Changing a nanobody's contacts with ribosomal protein L22, one trial at a time

The target here is the 50S ribosomal protein L22 from a Thermodesulfobacteriota bacterium, a component of the large ribosomal subunit; the sequence shown may be only one domain of it. The binder is a nanobody, a single antibody domain that meets its target mainly through three loops, CDR1, CDR2 and CDR3. Nothing below was measured at the bench: the structures and the binding outcomes are all computational predictions. Residues are numbered sequentially along each chain as shown.

Target sequence: MAKKNDKPYLLMKAVGALEKHRNLNEKEAFRIATVALQAVGLLRPRTQKLTRWGKILQRRMKISRAKRKRK

Starting nanobody: QVQLAETGGGLVQPGGARTLSCAASESISGFYLMGWYRQAPGKPRELVAEITGEDRIKYGDSLKGRFTISRDNAANTVNLQMNNLAPEDTALYYCNAERYRGGGFYSYWGQGTQVTVSS

Backbone model:
């Protein structure tokens, strides 16, 4: 219940995309998506905490999602 | 467009060694995963080695510690050191890279380099 809600929205979206890309189980998808976001500077190294750029991107993604739902 | 170029293939005697190198057209620091795969005629492509951005390494089951993958950030390459080569290592070896970009995941492949182990 609470564990998935403890993860950043950006990470949860990346996990979903990775599962479609590589057909991975959930545990593997979380591990690899975390490393992938760290590699491009969206998560802090060795954590699942967003960087400044990660927070900016996540905010933009949430705004875009809200616009699509209203239309 | 990301391009991967493999080098280092060729003919080698059993027991010999060879280093394969994969050069990327973009910085390798942007790929969360790079690796080597191989395919012998009539067989499926199989994992040889992969390395993540945090240096987590995975090797294919049949290699018995004979192969070592590494990054060389100065050369912008991912290298595969192969030791004690045997005829069953004869295959076309492919470089692979994967990246997260624009909300999606992307996989890139080189054209492959042939390694032939013969007596």

The site on the target is mostly helical and mostly greasy. Ala14, Ala17, Leu18, Ile32, Val35, Ala36 and Leu37 offer hydrophobic surface, with Leu42 in a loop nearby. Among them sit polar and charged residues: His21, Arg22 and Arg31. In the starting model, the binder's Tyr32 (CDR1) lay against target Ile32, Val35 and Ala36. In CDR3, binder Tyr100 covered target Ala14, Leu37 and Leu42, while Phe105 sat among Ala14, Ala17, Leu18, His21, Ala33 and Ala36 and made a hydrogen bond to His21 through its own backbone. Binder Glu98 formed a salt bridge with target Arg22. Binder Arg56 (CDR2) was near target Arg31, which carries the same positive charge. This was the first working design.

Trial 1. The swap was threonine 52 to serine, in CDR2 of the binder. It came out behind the working design in the prediction and was not kept. Thr52 had made only slight contact with target Val35, and the model gave Ser52 no settled position. Serine lacks threonine's methyl group, so the likely cost was a little hydrophobic contact.

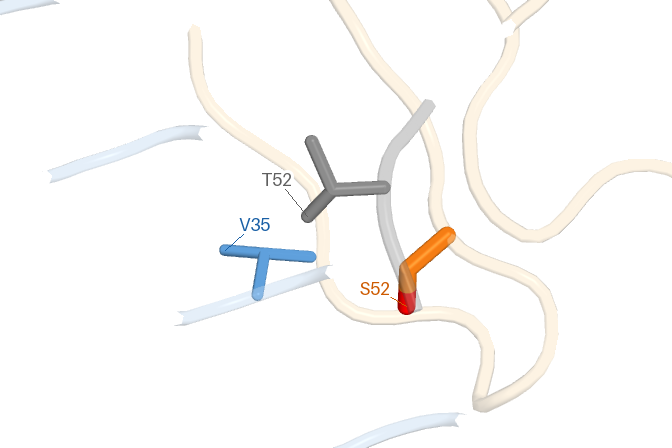
Threonine 52 to serine in the binder, with the old side chain in gray, the new one in orange and target Val35 in blue. Dashes in these pictures mark polar contacts in a single prediction; the text follows the consensus of the predictions, so the two can differ.

Trial 2. The same CDR2 position was used, with the swap threonine 52 to tyrosine. Predicted binding was greatly improved, and Tyr52 was carried forward into the working design. Where Thr52 had only grazed target Val35, Tyr52 lay against target Ile32. The large aromatic ring probably covered greasy helix surface that threonine was too small to reach.

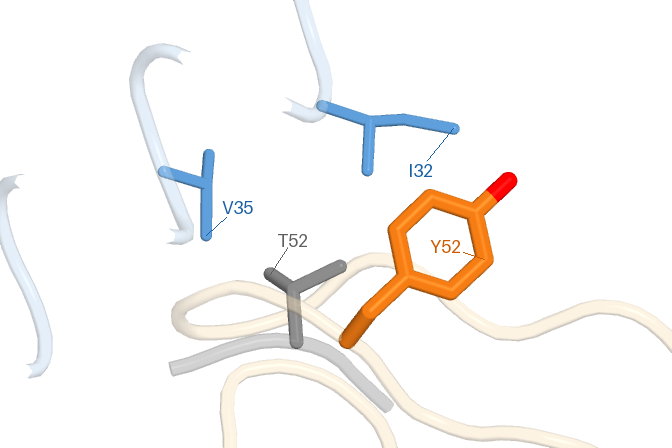
Threonine 52 to tyrosine in the binder, shown with target Ile32 and Val35.

Trial 3. In CDR3, the swap was tyrosine 100 to phenylalanine, which removes only a hydroxyl group. It was predicted to impair binding severely, so Tyr100 stayed. Phe100 kept contact with target Leu37 and Leu42 and gained Val40, but lost Ala14. Elsewhere, binder Tyr52 gained target Val35 as Tyr32 let go of it. The hydroxyl may have mattered, but these modest shifts do not explain so large a drop.

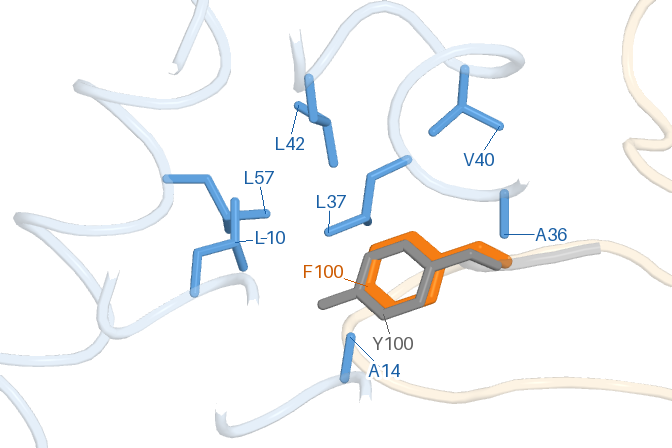
Tyrosine 100 to phenylalanine in the binder, shown with target Ala14, Leu37, Val40 and Leu42 among its surroundings.

Trial 4. The swap was glutamate 50 to leucine, in CDR2. It underperformed the working design by a wide margin in silico and was dropped. Glu50 had formed a salt bridge with target Arg22; Leu50 made only faint contact with target Arg22, Leu24 and Ile32, and the binder settled in a different pose. A neutral side chain cannot pair with arginine's positive charge, which is the probable reason.

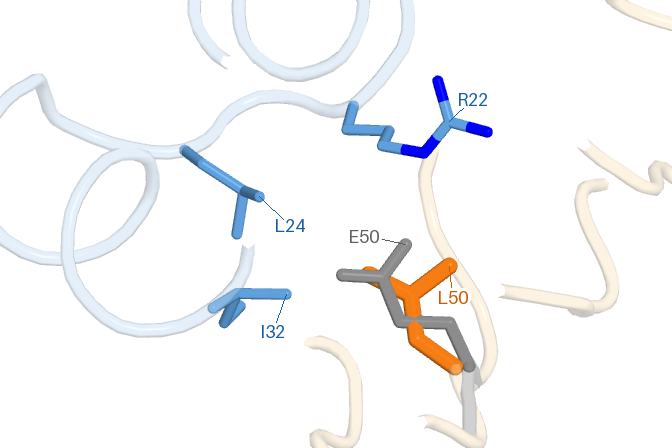
Glutamate 50 to leucine in the binder, with the old binder laid onto the new pose and target Arg22, Leu24 and Ile32 drawn.

Trial 5. Two swaps were made together: tyrosine 32 to glutamine in CDR1 and tyrosine 52 to methionine in CDR2. Predicted binding was sharply reduced, and both tyrosines were retained. Tyr32 had covered target Ile32, Val35 and Ala36, and Tyr52 had covered Ile32. Neither replacement was placed reliably by the model. The pair removed two aromatic rings from one greasy patch, a plausible cause, but this trial cannot divide the blame between them.

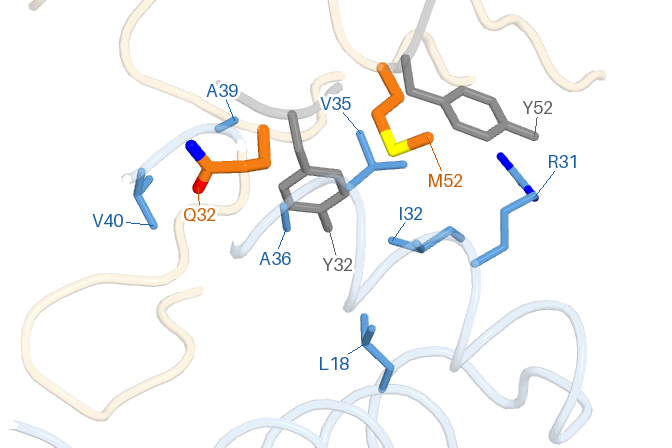
Tyrosine 32 to glutamine and tyrosine 52 to methionine in the binder, shown with target Ile32, Val35 and Ala36 among the neighbors.

Trial 6. Another pair was tested: tyrosine 32 to phenylalanine in CDR1 and glutamate 50 to tyrosine in CDR2. The result came out behind the working design in the prediction, and neither swap was kept. Phe32 still touched target Ile32 and Ala36 but lost Val35. Tyr50 gave up the salt bridge with target Arg22, gaining a hydrogen bond to Glu28 and contact with Ile32. Binder Tyr37 and Asn96 formed new hydrogen bonds to Arg22, and Tyr52 reached Val35, while Tyr100 lost Ala14. Perhaps the new hydrogen bonds did not make up for the lost charge pair, though the two swaps were not separated.

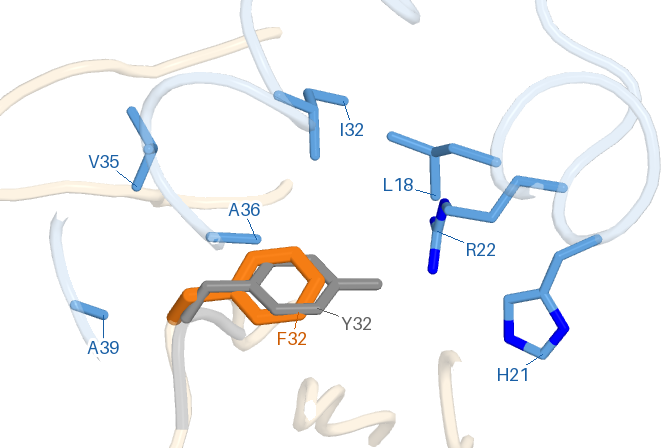
Tyrosine 32 to phenylalanine in the binder, shown with target Ile32, Val35 and Ala36 among the neighbors.

Trial 7. The swap was glycine 53 to leucine, in CDR2. It outperformed the working design in silico, and Leu53 was carried forward. Gly53, which has no side chain beyond a hydrogen, had only brushed target Val35; Leu53 rested firmly against it. Binder Tyr100 also gained target Leu10, while Tyr32 lost Val35. Adding a hydrophobic side chain beside a hydrophobic valine is the likely source of the gain.

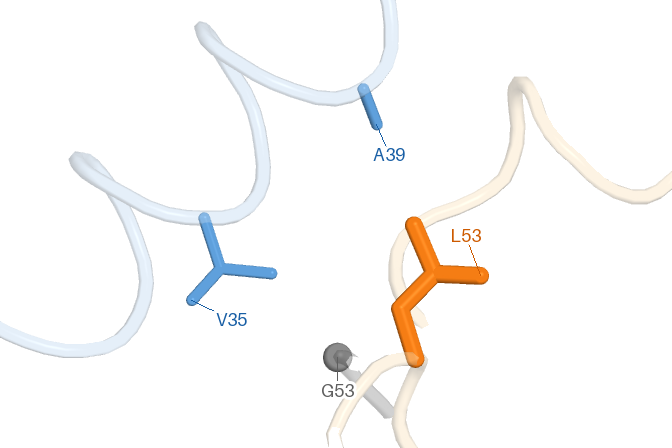
Glycine 53 to leucine in the binder, shown with target Val35 and Ala39.

Trial 8. With Leu53 now in place, the swap was tyrosine 32 to phenylalanine, this time alone. It was predicted to impair binding badly, and Tyr32 stayed. Phe32 kept target Ile32 and Ala36 and even added Leu18, so the listed contacts do not account for the result. The only chemical difference is the missing hydroxyl, which suggests that this polar group was useful in some way the contacts do not show.

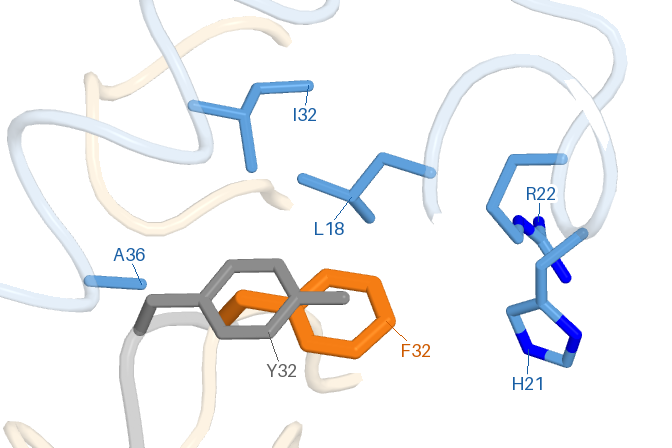
Tyrosine 32 to phenylalanine in the binder, shown with target Leu18, Ile32 and Ala36 among the neighbors.

Trial 9. In CDR3, the swap was phenylalanine 105 to tyrosine. The variant fell far behind the working design in the prediction and was rejected. Phe105 had touched target Ala14, Ala17, Leu18 and His21; Tyr105 kept only Ala17 and His21. Binder Tyr100 lost Leu10 as well. The added hydroxyl is polar and takes up room, so it probably fitted poorly among these small, greasy residues.

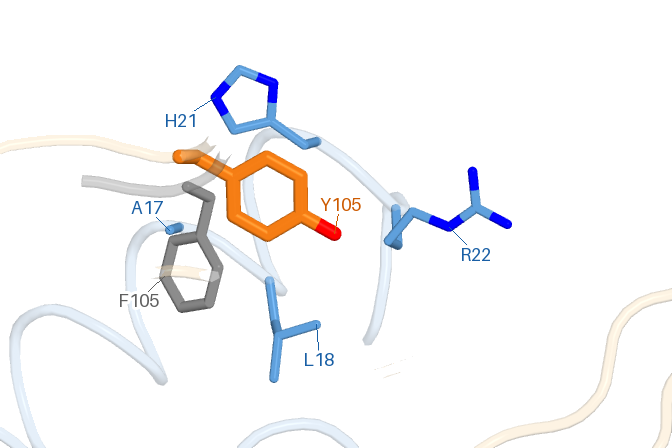
Phenylalanine 105 to tyrosine in the binder, with the old binder laid onto the new pose and target Ala17, Leu18, His21 and Arg22 drawn.

Trial 10. The swap was serine 107 to aspartate, also in CDR3. Predicted binding was much reduced, and Ser107 was retained. Ser107 had made slight contact with target His21, and Asp107 formed a hydrogen bond to it. Binder Tyr32 and Glu54 gained target Val35, and Arg56 gained Arg31. However, Leu53 lost Val35, and Glu98 lost its hydrogen bond to His21. The new bond may simply have replaced an older one at His21, though that hardly explains the size of the drop.

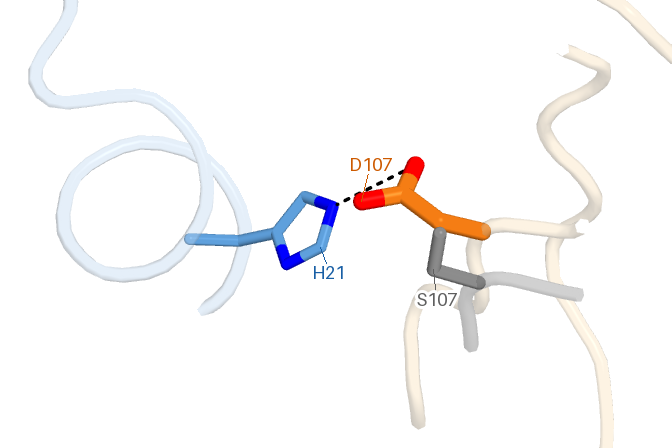
Serine 107 to aspartate in the binder, shown with target His21.

Trial 11. Position 105 was tested again, with the swap phenylalanine 105 to glutamine. It underperformed heavily in silico, and Phe105 stayed. Gln105 made only weak contact with target Ala17 and Leu18. There were gains elsewhere: binder Tyr32 met Leu18, Glu54 met Arg31, and Arg56 formed a salt bridge with Glu28. They evidently did not compensate in the prediction, probably because a polar amide is a poor substitute for an aromatic ring on a greasy surface.

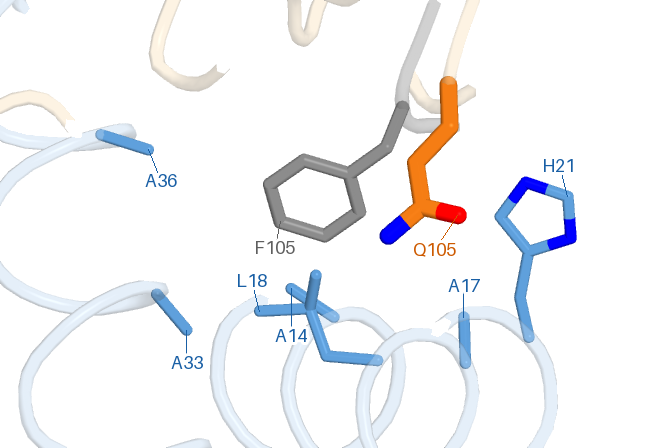
Phenylalanine 105 to glutamine in the binder, shown with target Ala14, Ala17, Leu18 and His21 among the neighbors.

Trial 12. The swap was tyrosine 32 to arginine, in CDR1. It was predicted to impair binding strongly and was not adopted. Tyr32 had lain against target Ile32 and Ala36, whereas the model found no dependable position for Arg32. A positive charge is probably ill suited to this hydrophobic patch, which also has target Arg22 and Arg31 in the area.

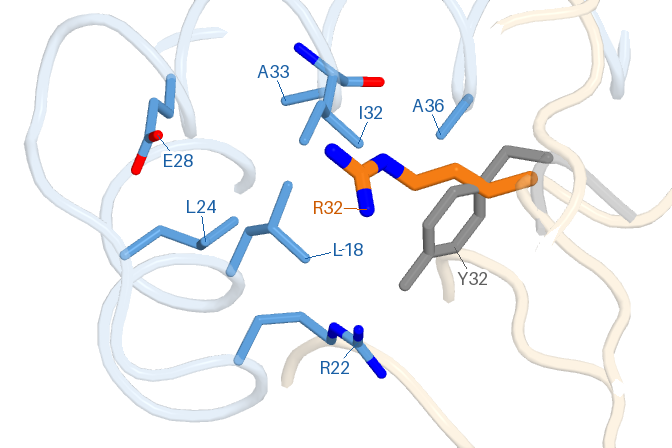
Tyrosine 32 to arginine in the binder, with the variant laid onto the earlier design's pose and target Leu18, Ile32 and Ala36 among the residues drawn.

Trial 13. In CDR3, the swap was glutamate 98 to tyrosine. Predicted binding dropped sharply, and Glu98 was kept. Glu98 had formed a salt bridge with target Arg22 and had both a hydrogen bond and close contact with His21. Tyr98 had no reliable placement in the model. As with Glu50, losing the negative charge opposite Arg22 is the likeliest reason.

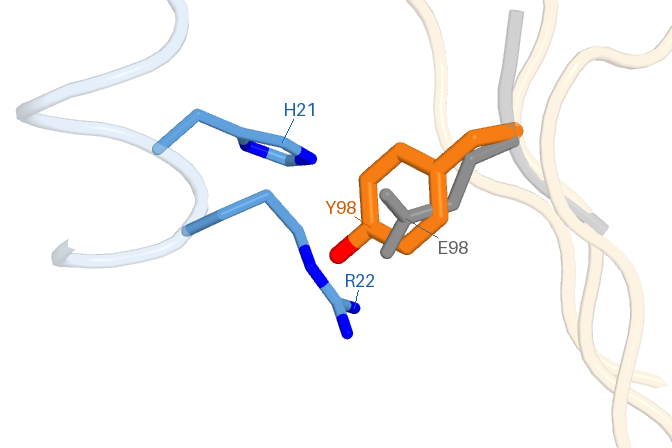
Glutamate 98 to tyrosine in the binder, with the variant laid onto the earlier design's pose and target His21 and Arg22 drawn.

Trial 14. The swap was phenylalanine 105 to isoleucine. It came out behind in the prediction, though not by as much as tyrosine or glutamine at this position, and was set aside. Ile105 kept target Ala17, Leu18 and His21 but lost Ala14. Binder Tyr32 gained Leu18, while Tyr100 lost Leu10 and Leu42. Isoleucine is greasy but smaller than phenylalanine and not aromatic, so it probably filled the site less completely.

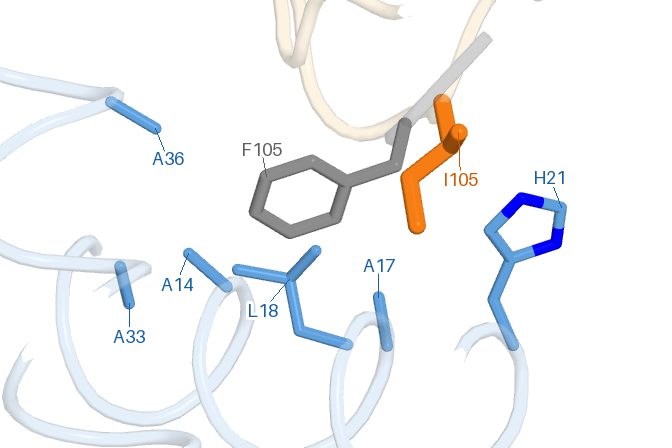
Phenylalanine 105 to isoleucine in the binder, shown with target Ala14, Ala17, Leu18 and His21 among the neighbors.

Trial 15. Two swaps were combined: arginine 56 to lysine in CDR2 and tyrosine 100 to leucine in CDR3. The pair was far weaker than the working design in silico, and neither was carried forward. Lys56 formed a salt bridge with target Glu28. Leu100 kept Ala14 and reached Leu18, Ala33 and Ala36, but lost Leu10, Leu37, Val40 and Leu42. Binder Tyr32 exchanged Ala36 for Leu18, Glu54 gained Arg31, and Phe105 lost Ala14. Losing the broad tyrosine ring may have outweighed the new salt bridge, but the trial does not isolate either swap.

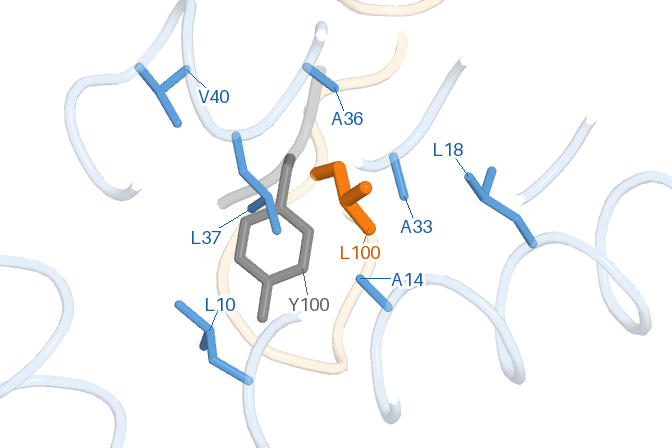
Tyrosine 100 to leucine in the binder, shown with target Leu10, Ala14, Leu37 and Val40 among the neighbors.

Trial 16. The swaps were arginine 56 to methionine in CDR2 and glycine 103 to aspartate in CDR3. Together they were predicted to improve binding, and both entered the working design. Arg56 had sat near the like-charged target Arg31; Met56 instead lay against Glu28 and Ile32. Asp103 made only slight contact with Leu57, where Gly103 had no steady contact. Binder Tyr32 gained Leu18, Tyr52 gained Leu24, and Tyr100 gained Ala17 while losing Leu10 and Leu42; Phe105 lost Ala14. Relief from the clash of positive charges is a reasonable explanation, but the share owed to each swap is unknown.

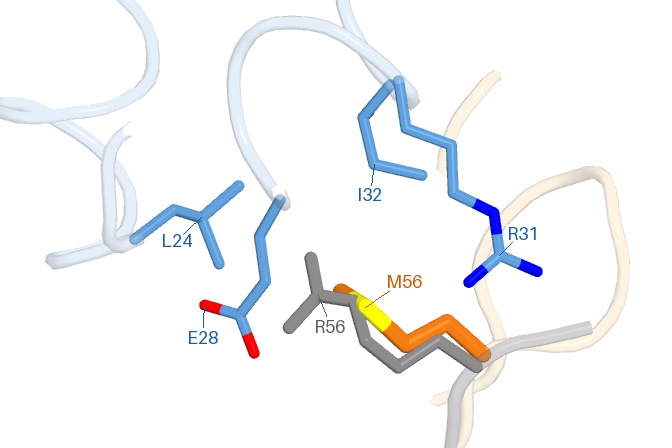
Arginine 56 to methionine in the binder, with the old binder laid onto the new pose and target Leu24, Glu28, Arg31 and Ile32 drawn.

The design from trial 16 was the overall best, and its predicted binding was far better than that of the starting nanobody. It carries Tyr52, Leu53, Met56 and Asp103.

Final nanobody: QVQLAETGGGLVQPGGARTLSCAASESISGFYLMGWYRQAPGKPRELVAEIYLEDMIKYGDSLKGRFTISRDNAANTVNLQMNNLAPEDTALYYCNAERYRGDGFYSYWGQGTQVTVSS

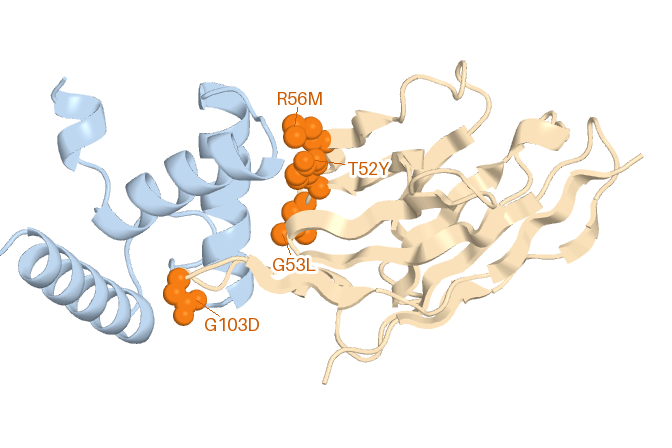
The whole final complex, with the target in pale blue, the binder in pale orange and the side chains that differ from the start as orange spheres.

What does this target want from a binder? The predictions favor aromatic side chains over its greasy helices, backed by negative charge facing Arg22. Binder positions 32, 52, 100 and 105 carry much of the hydrophobic contact. At 32, keep tyrosine: phenylalanine and arginine each scored poorly alone, and glutamine did so within a pair. At 52, tyrosine was strongly favored over threonine, and serine was worse still. At 100, tyrosine was favored over phenylalanine, and probably over leucine, which was tested only alongside another swap. At 105, phenylalanine was best; isoleucine was the mildest loss, while the more polar tyrosine and glutamine fared much worse.

Positions 50 and 98 call for glutamate, since both pair with target Arg22 in the final model and no neutral replacement tried was favored, although tyrosine at 50 was tested only in a pair. At 53, leucine gives useful cover over Val35. At 56, a greasy methionine looks promising and a positive charge near Arg31 looks unhelpful, but both swaps there came with partners. The value of aspartate at 103 is likewise unresolved.

The predictions advise against placing polar or positively charged side chains on the greasy patch, giving up the negative charges opposite Arg22, or putting aspartate at 107. They also warn against judging a swap by its new contacts alone: several variants gained a hydrogen bond or salt bridge and still came out behind.